# Side-chain changes in an antibody Fv against an Anoxybacillus sulfur transfer protein

The target was a sulfur transfer protein involved in thiamine biosynthesis, from Anoxybacillus.

Target sequence: MRCIINGEMIDLPAHIRTVAQLLHHFHIHEKIAIVEINMEIIPKAHYGHKQIADGDRIEIVHFVGGG

Starting Fv, with VH and VL each numbered sequentially: VH: QVQLQQSGAELVKPGASVKLSCTPSGFTSTIFMFQWVKQRPEQGLEWIGRIFPEVGKAKYDPKFQGKATITADTSSNTAYLQLSSLTSEDTAVYYCASSFSEDENYGILSYWGQGTTVTVSS VL: DIEMTQSPSSLGVSVGEKVTMSCKSSQNLDSSDGSLKYFAWYQQKPGQSPKLLIYWASTRASGVPDRFTGTGSGTDFTLTISSVKAEDLAVYYCQQYRSSLLTFGAGTKLELK

Folding the sequences together gives this model.
């Protein structure tokens, strides 16, 4: 699967299907991450179920000031 | 209490540029996101764009691409809005805004600055 | 781009009246599981900054009196003021935040008859 992540074209392993799995793949903790897919703001409660599709444009912001 | 403090009023000539600032006070944590909203006299609210200061990447309504430049300085916890090539259509009040929690949707604008009036004299 | 259409543009009222105003979006504002509605109302009194009134379509922001009620889902949303007070005279703006390209309605002005 190929997505545009933070402006860069990235090939993802086939097992990456959800936002939660995407964040885990990049070693990003869900609690400190904000995700947009094709400009839709994804609520953190939906990270476990929100599917990623080929060609999706994804913005990931991880906030590290907590601490 | 929690406030977004904006820079003072601007009176500027057509063709000039202006840079507005927004600085939070009373917050217990770093502001993760700033949004900018335009309101022309006796008109509605127009979203300009937003920035996540830690990433430094701004997003704009296409209408403001090339007009507005949004930046932030994490060391001073300050966001900026620069407006270029000013015309009478840029005469407005400009608000900065943010949300109350990164665990909520950041599109909910729970905190608003007092606004900065920009007047472009012909 | 998600368009937000408010009606009416202005509304003349007497103190104590019940009023409703409407906002329609060009796209469905429900989350994919239907549990959330990406919709808010703002109040702006003359000479003041906008103030968050209602978010998630029906949740009142802190300090907002219970005479303000938000309802709706999908593309149709309503703000109701059960008994208008003089302090409620303002412009009311709807807003969607399903898209990160935020958009507002043109406003409904509530004024005295």
């Amino acid at each position: 699967m190929r997505c545009i992540i933070n402006g860069e074209m990235i090939d993802l392993p086939a097992h990456i299907r959800t936002v939660a799995q995407l964040l885990h793949h990049f070693h990003i903790h869900e609690k400190i991450a904000i995700v947009e897919i094709n400009m839709e703001i994804i609520p953190k409660a939906h990270y476990g179920h929100k599917q990623i599709a080929d060609g999706d444009r994804i913005e990931i912001v991880h906030f590290v000031g907590g601490g | 209490q929690v406030q977004l403090q904006q820079s003072g009023a601007e009176l500027v000539k057509p063709g000039a540029s202006v840079k507005l600032s927004c600085t939070p006070s009373g917050f217990t944590s770093t502001i993760f996101m700033f949004q900018w909203v335009k309101q022309r006299p006796e008109q509605g609210l127009e979203w300009i764009g937003r920035i996540f200061p830690e990433v430094g990447k701004a997003k704009y309504d296409p209408k403001f691409q090339g007009k507005a430049t949004i930046t932030a300085d994490t060391s001073s916890n300050t966001a900026y809005l620069q407006l270029s090539s000013l015309t009478s259509e840029d005469t407005a009040v400009y608000y900065c805004a943010s949300s109350f929690s990164e665990d909520e949707n950041y599109g909910i604008l729970s905190y608003w600055g007092q606004g900065t009036t920009v007047t472009v004299s012909s | 781009d998600i368009e937000m259409t408010q009606s009416p543009s202005s509304l003349g009222v007497s103190v104590g009246e019940k009023v409703t105003m409407s906002c329609k979006s060009s796209q469905n504002l429900d989350s994919s599981d239907g549990s959330l509605k990406y919709f808010a109302w703002y109040q702006q009194k003359p000479g003041q900054s906008p103030k968050l009134l209602i978010y998630w379509a029906s949740t009142r922001a802190s300090g907002v009196p219970d005479r303000f009620t938000g309802t709706g889902s999908g593309t149709d949303f309503t703000l109701t003021i059960s008994s208008v007070k003089a302090e409620d005279l303002a412009v009311y703006y709807c807003q969607q935040y399903r898209s990160s390209l935020l958009t507002f309605g043109a406003g409904t002005k509530l004024e005295l008859k």

All structures and binding effects described here were predicted by computer, and none was measured in a laboratory.

## 1. VH K57R

The first mutant, VH K57R in CDR-H2, scored about level with the starting design, which remained the incumbent. Lysine had made no lasting contact, whereas arginine reached target E59 and formed a salt bridge. A charge pair at the edge of an interface competes with water, which may explain why it brought no clear benefit.

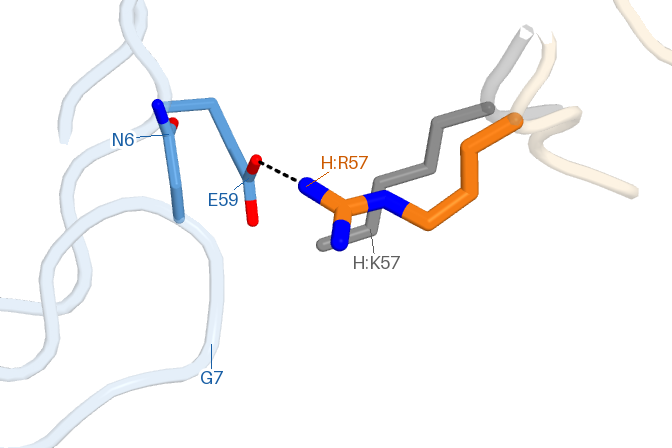
VH K57R, with the old side chain in gray, the new one in orange, and target N6, G7 and E59 in blue. In every panel, a dashed line is a polar contact in that particular model; a bond that most other predictions lack is treated as absent in the text.

## 2. VH T30S/R50H

VH T30S/R50H was predicted to bind more weakly than the incumbent. VH T30 in CDR-H1 had no stable partner, but VH R50 in CDR-H2 had formed a salt bridge with E36 on a target strand. Histidine is shorter and mostly uncharged, so loss of that bridge was a plausible cause. However, the changes were not separated, and the mutant could not be placed reliably on the target.

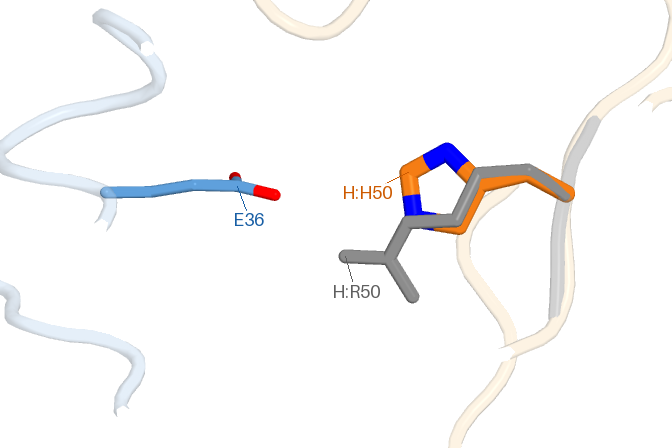
VH R50H beside target E36, with the mutant laid onto the incumbent's pose.

## 3. VL S100K

VL S100K, in CDR-L3, scored below the incumbent. Serine had hydrogen-bonded to target E36 and the backbone of target M39, paired its own backbone with that of M39, and rested against target I41. The mutant's binding geometry was uncertain, but lysine was probably too long for this snug site, even with an acidic partner nearby.

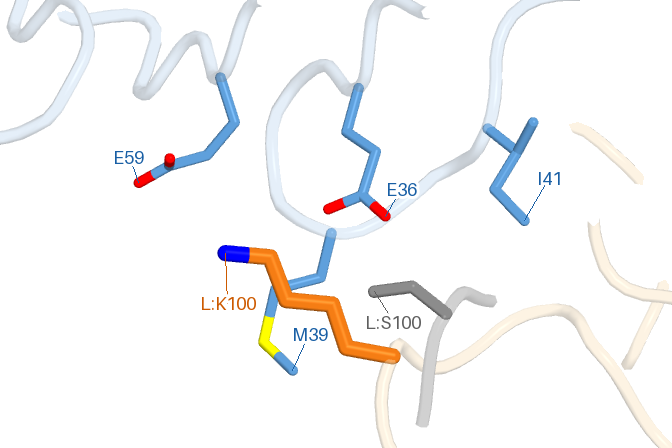
VL S100K with target E36, M39, I41 and E59.

## 4. VH Y106E/VL S100L

The pair VH Y106E/VL S100L was predicted to bind far more weakly. In CDR-H3, VH Y106 had lain against target I34, E36 and I41 and hydrogen-bonded to E36. No dependable model of the mutant complex emerged. Glutamate would replace an aromatic surface with a negative charge near E36, while leucine could crowd the VL S100 site, so either change or both might have done the damage.

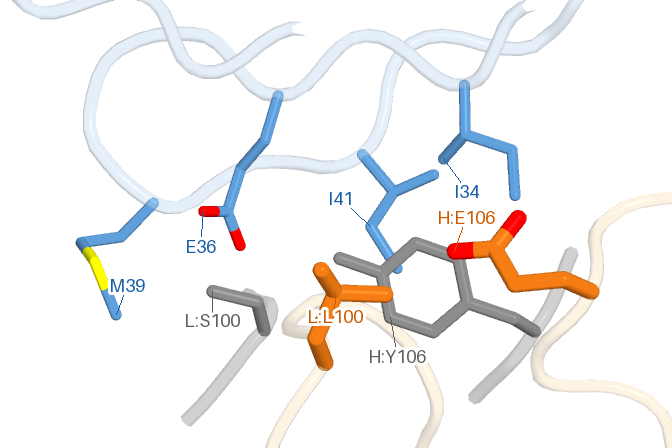
VH Y106E/VL S100L with target I34, E36, M39 and I41.

## 5. VL S100A

VL S100A left predicted binding essentially unchanged and was not kept. Alanine lost the hydroxyl's hydrogen bonds, but preserved the backbone pairing with target M39 and nestled against target M39 and I41. Together with the lysine result, this suggested that small size mattered more here than the hydroxyl.

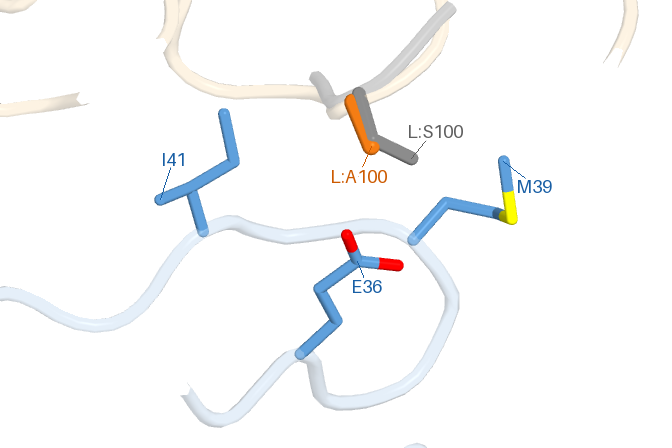
VL S100A with target E36, M39 and I41.

## 6. VH E54D

VH E54D, in CDR-H2, scored on a par with the incumbent, which stayed in place. The shorter aspartate still leaned on target F63 but gave up glutamate's hydrogen bond to the backbone of target V64. That bond apparently contributed little.

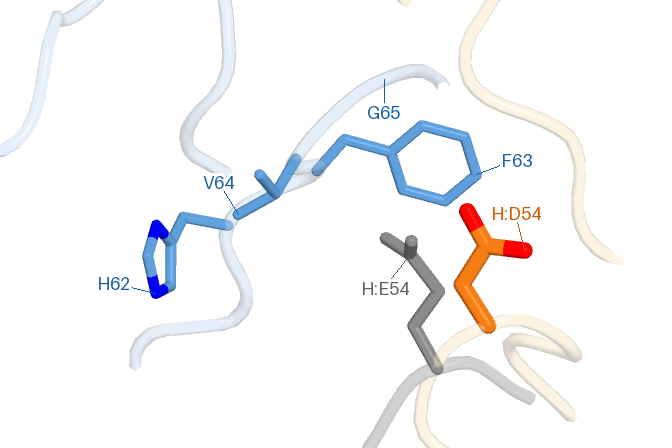
VH E54D with target H62, F63, V64 and G65.

## 7. VL R98K/S100A

With VL R98K/S100A, both in CDR-L3, predicted binding stayed about the same, and neither change was adopted. VL K98 lost arginine's salt bridge to target E40, yet still lay against E40 and kept the backbone hydrogen bond with target I41. VL A100 behaved as it had alone, and VH K59 gained contact with target M39. Since alanine alone had also been neutral, the salt bridge seemed dispensable when lysine took arginine's place.

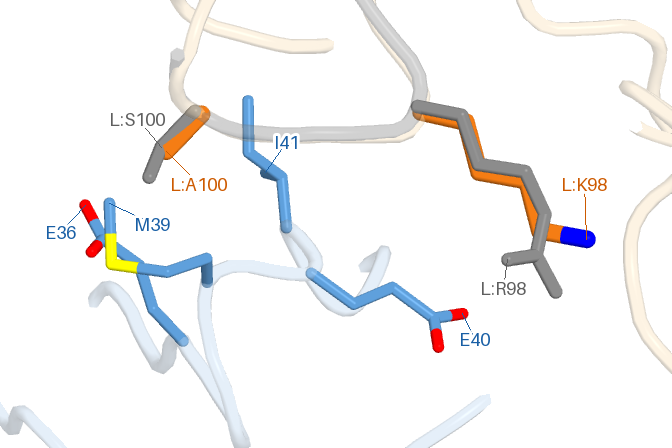
VL R98K/S100A with target E36, M39, E40 and I41.

## 8. VL R98Y/S100D

VL R98Y/S100D scored far below the incumbent. Its position on the target was unresolved, leaving only the old contacts to reason from. Tyrosine removed a positive charge beside target E40, and aspartate added a negative one where serine had bonded to target E36. Both changes plausibly suited this acidic surface poorly, though their shares of the loss were unknown.

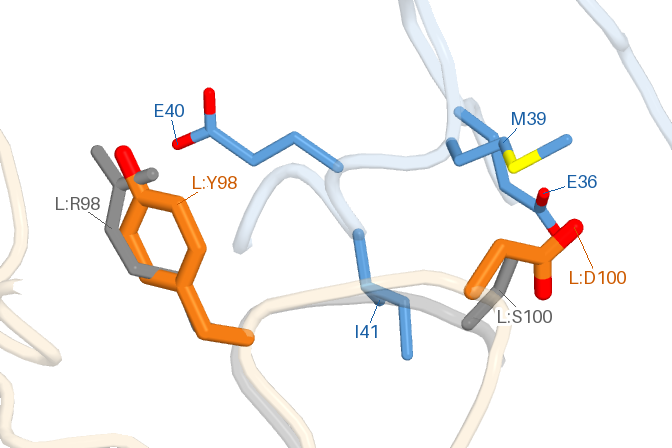
VL R98Y/S100D laid onto the incumbent's pose, with target E36, M39, E40 and I41.

## 9. VH F52I/VL D33L

Weaker binding was predicted for VH F52I/VL D33L. In CDR-H2, VH F52 had covered the target's strand residues I34 and V61, while VL D33 in CDR-L1 had only grazed target H46. Isoleucine may have covered the hydrophobic patch less well than a flat ring. With paired changes and no trustworthy structure, that explanation remained tentative.

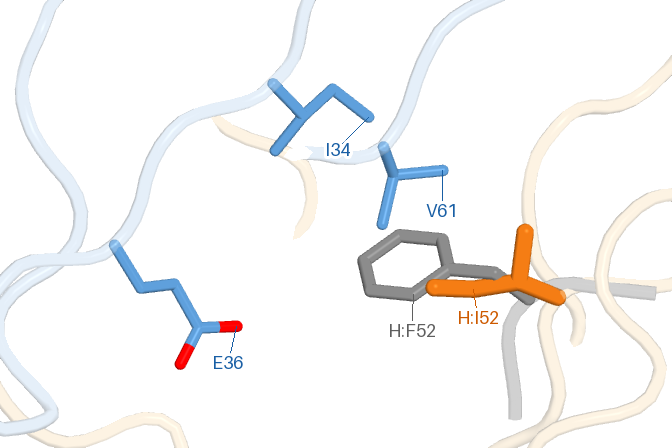
VH F52I with target I34, E36 and V61.

## 10. VL S35V/R98L

VL S35V/R98L scored below the incumbent. VL S35 in CDR-L1 had made only glancing contact with target H46, whereas VL R98 had engaged target E40 and the backbone of I41. The mutant's contacts could not be established. Unlike lysine, leucine offered no positive charge near E40, a possible reason for the loss, although the valine could also have contributed.

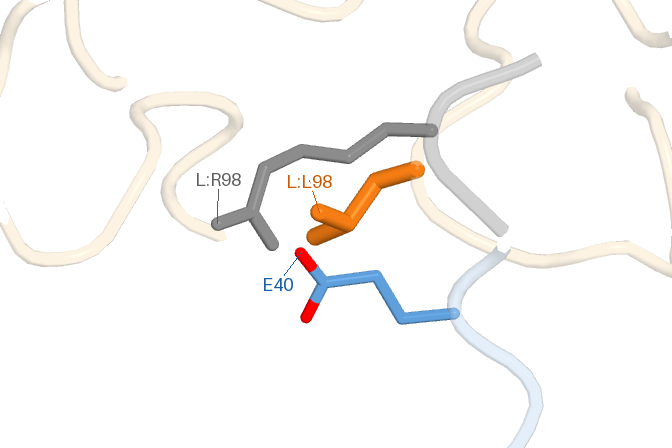
VL R98L beside target E40.

## 11. VL S32D/R98K

VL S32D/R98K was predicted to bind more tightly and became the incumbent. In CDR-L1, VL S32 had lacked a steady partner, but aspartate formed a salt bridge with target K50, despite also sitting near the like charge of target E40. VL K98 again lost the bridge to E40 while keeping its packing there and its backbone bond to target I41. The new bridge was an appealing explanation, but the aspartate was never tested alone, so the gain belonged to the pair.

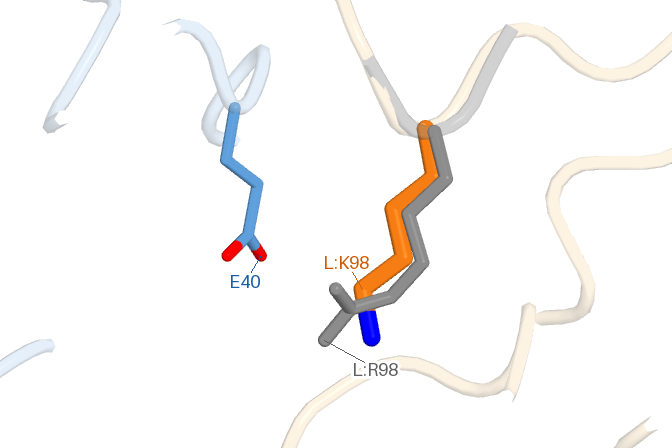
VL R98K beside target E40.

## 12. VH F52W

VH F52W scored about the same as the new incumbent and was not carried forward. Tryptophan covered target I34, V61 and F63, just as phenylalanine did in the incumbent. The patch appeared to accept either aromatic side chain without rewarding the larger one.

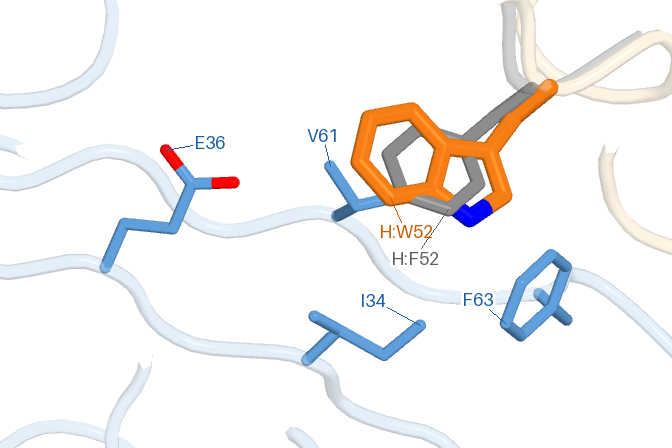
VH F52W with target I34, E36, V61 and F63.

## 13. VH T30N/N105P

VH T30N/N105P scored above the incumbent, and both changes were kept. VH position 30 had no persistent target contact before or after, and proline in CDR-H3 lost the contact that VH N105 had made with target I41. The contacts therefore did not explain the gain. Proline restricts the backbone and might have steadied the loop next to VH Y106, but this was conjecture, and neither change was tested separately.

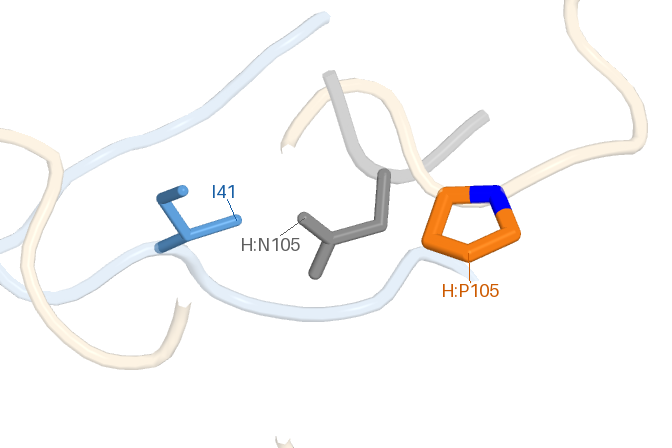
VH N105P with target I41.

## 14. VL S31T

Tighter binding was predicted for VL S31T in CDR-L1, making this mutant the incumbent. Serine had merely brushed H46, on a target helix, whereas threonine settled against it. VL Y38 also gained a hydrogen bond to target E40. Threonine's extra methyl group probably improved the local fit while preserving a polar hydroxyl.

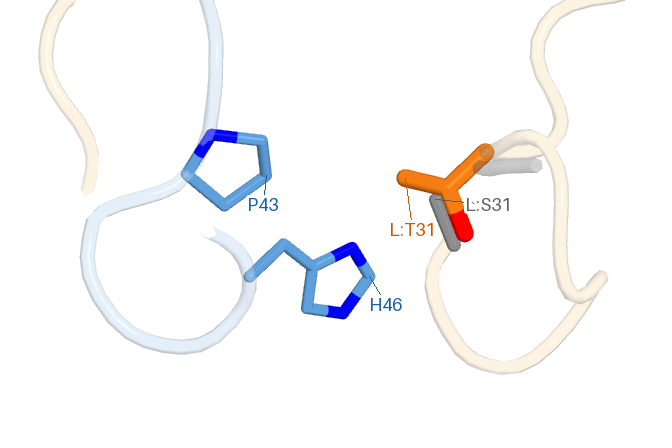
VL S31T with target P43 and H46.

## 15. VH G107S/VL S99D

VH G107S/VL S99D, in CDR-H3 and CDR-L3 respectively, scored far below the incumbent. VH position 107 skimmed target I41 before and after, while VL position 99 kept a faint contact with target M39 and lost one with I41. Elsewhere, VL Y38 gained packing against target E40, but VH Y106 lost both its hydrogen bond and its packing with target E36. Replacing the neighboring glycine, adding a negative charge near an acidic surface, or both may have disturbed that tyrosine.

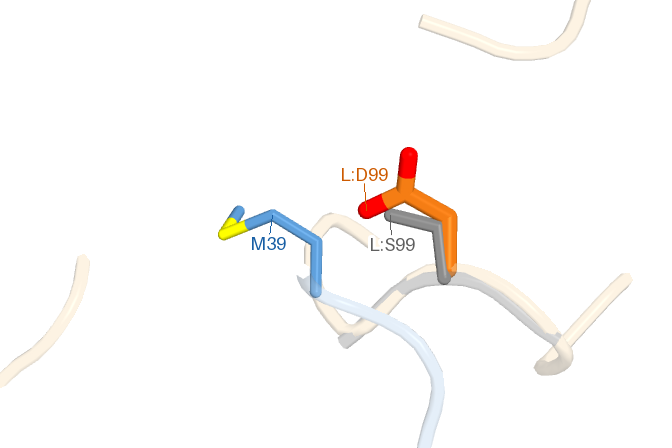
VL S99D with target M39.

## 16. VH V55T

VH V55T, in CDR-H2, made no clear difference to predicted binding and was set aside. In the incumbent, valine lay just within reach of target V61, H62 and F63; threonine retained only a light touch on V61. Such a peripheral site seemed to tolerate a polar group of similar shape.

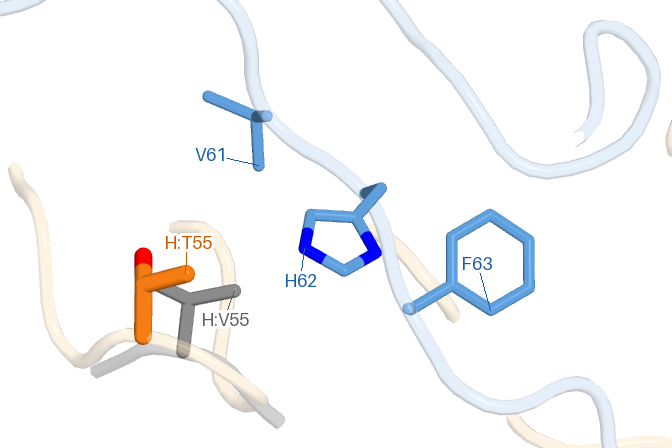
VH V55T with target V61, H62 and F63.

## 17. VH K57R

VH K57R, now made in the current incumbent, again scored about level and was not retained. Lysine still had no regular partner, and this time arginine only skirted target N6, E59, I60 and V61, with no salt bridge. The neutral result in both backgrounds suggested that the choice between these basic residues mattered little.

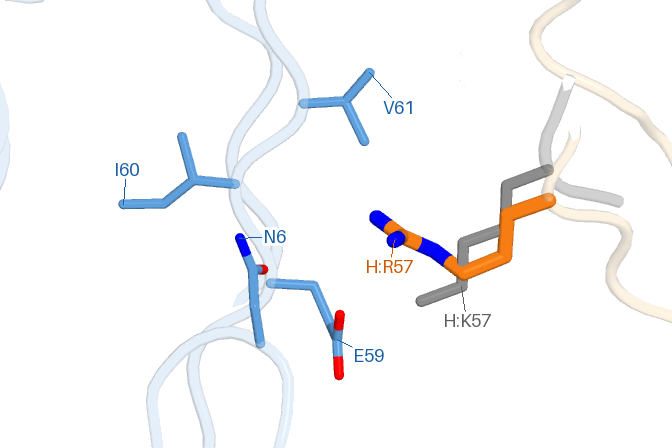
VH K57R with target N6, E59, I60 and V61.

## The final design

The best design overall was mutant 14, which carried VH T30N/N105P and VL S31T/S32D/R98K. It scored far above the starting design, and its interface was modelled with moderate confidence.

Final sequence: VH: QVQLQQSGAELVKPGASVKLSCTPSGFTSNIFMFQWVKQRPEQGLEWIGRIFPEVGKAKYDPKFQGKATITADTSSNTAYLQLSSLTSEDTAVYYCASSFSEDEPYGILSYWGQGTTVTVSS VL: DIEMTQSPSSLGVSVGEKVTMSCKSSQNLDTDDGSLKYFAWYQQKPGQSPKLLIYWASTRASGVPDRFTGTGSGTDFTLTISSVKAEDLAVYYCQQYKSSLLTFGAGTKLELK

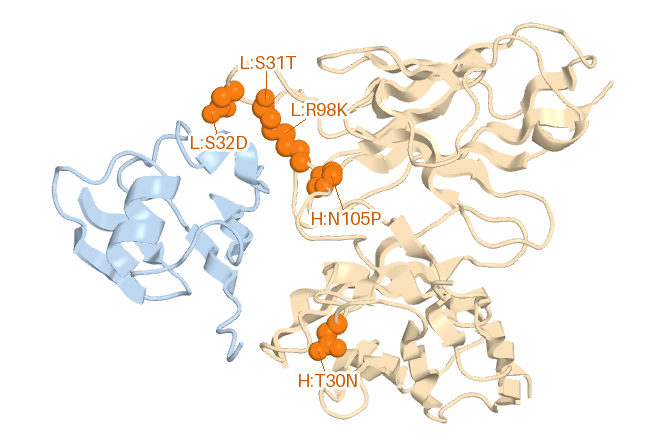
The final complex, with the target in pale blue, the binder in pale orange, and side chains that differ from the start as orange spheres.

## What this target wants from a binder

The predictions favored aromatic side chains over the target's hydrophobic I34, I41, V61 and F63, supplied by VH F32, F52 and Y106, with tryptophan also accepted at VH 52. Around target E36 they favored positive charges and hydrogen-bond donors: VH R50 and K59 formed salt bridges, and VH Y106 and VL S100 offered hydroxyls.

Along the target loop from M39 to I41, the favored designs used backbone hydrogen bonds from CDR-L3, with a basic residue at VL 98, serine or alanine at VL 100, and VL L101 against M39. In the best model, VL T31, L36, Y38 and W56 covered the region of target P43 and H46, and VL D32 paired with target K50. Threonine at VL 31 helped on its own, whereas VL S32D/R98K and VH T30N/N105P were supported only as pairs.

The predictions argued against a long side chain such as lysine at VL 100. Less directly, because the evidence came from paired changes, they disfavored removing the rings at VH 52 and 106 or the positive charges at VH 50 and VL 98. Every mutant with a large predicted loss had gained an acidic residue at VH 106, VL 99 or VL 100, so added negative charge in this central region looked best avoided.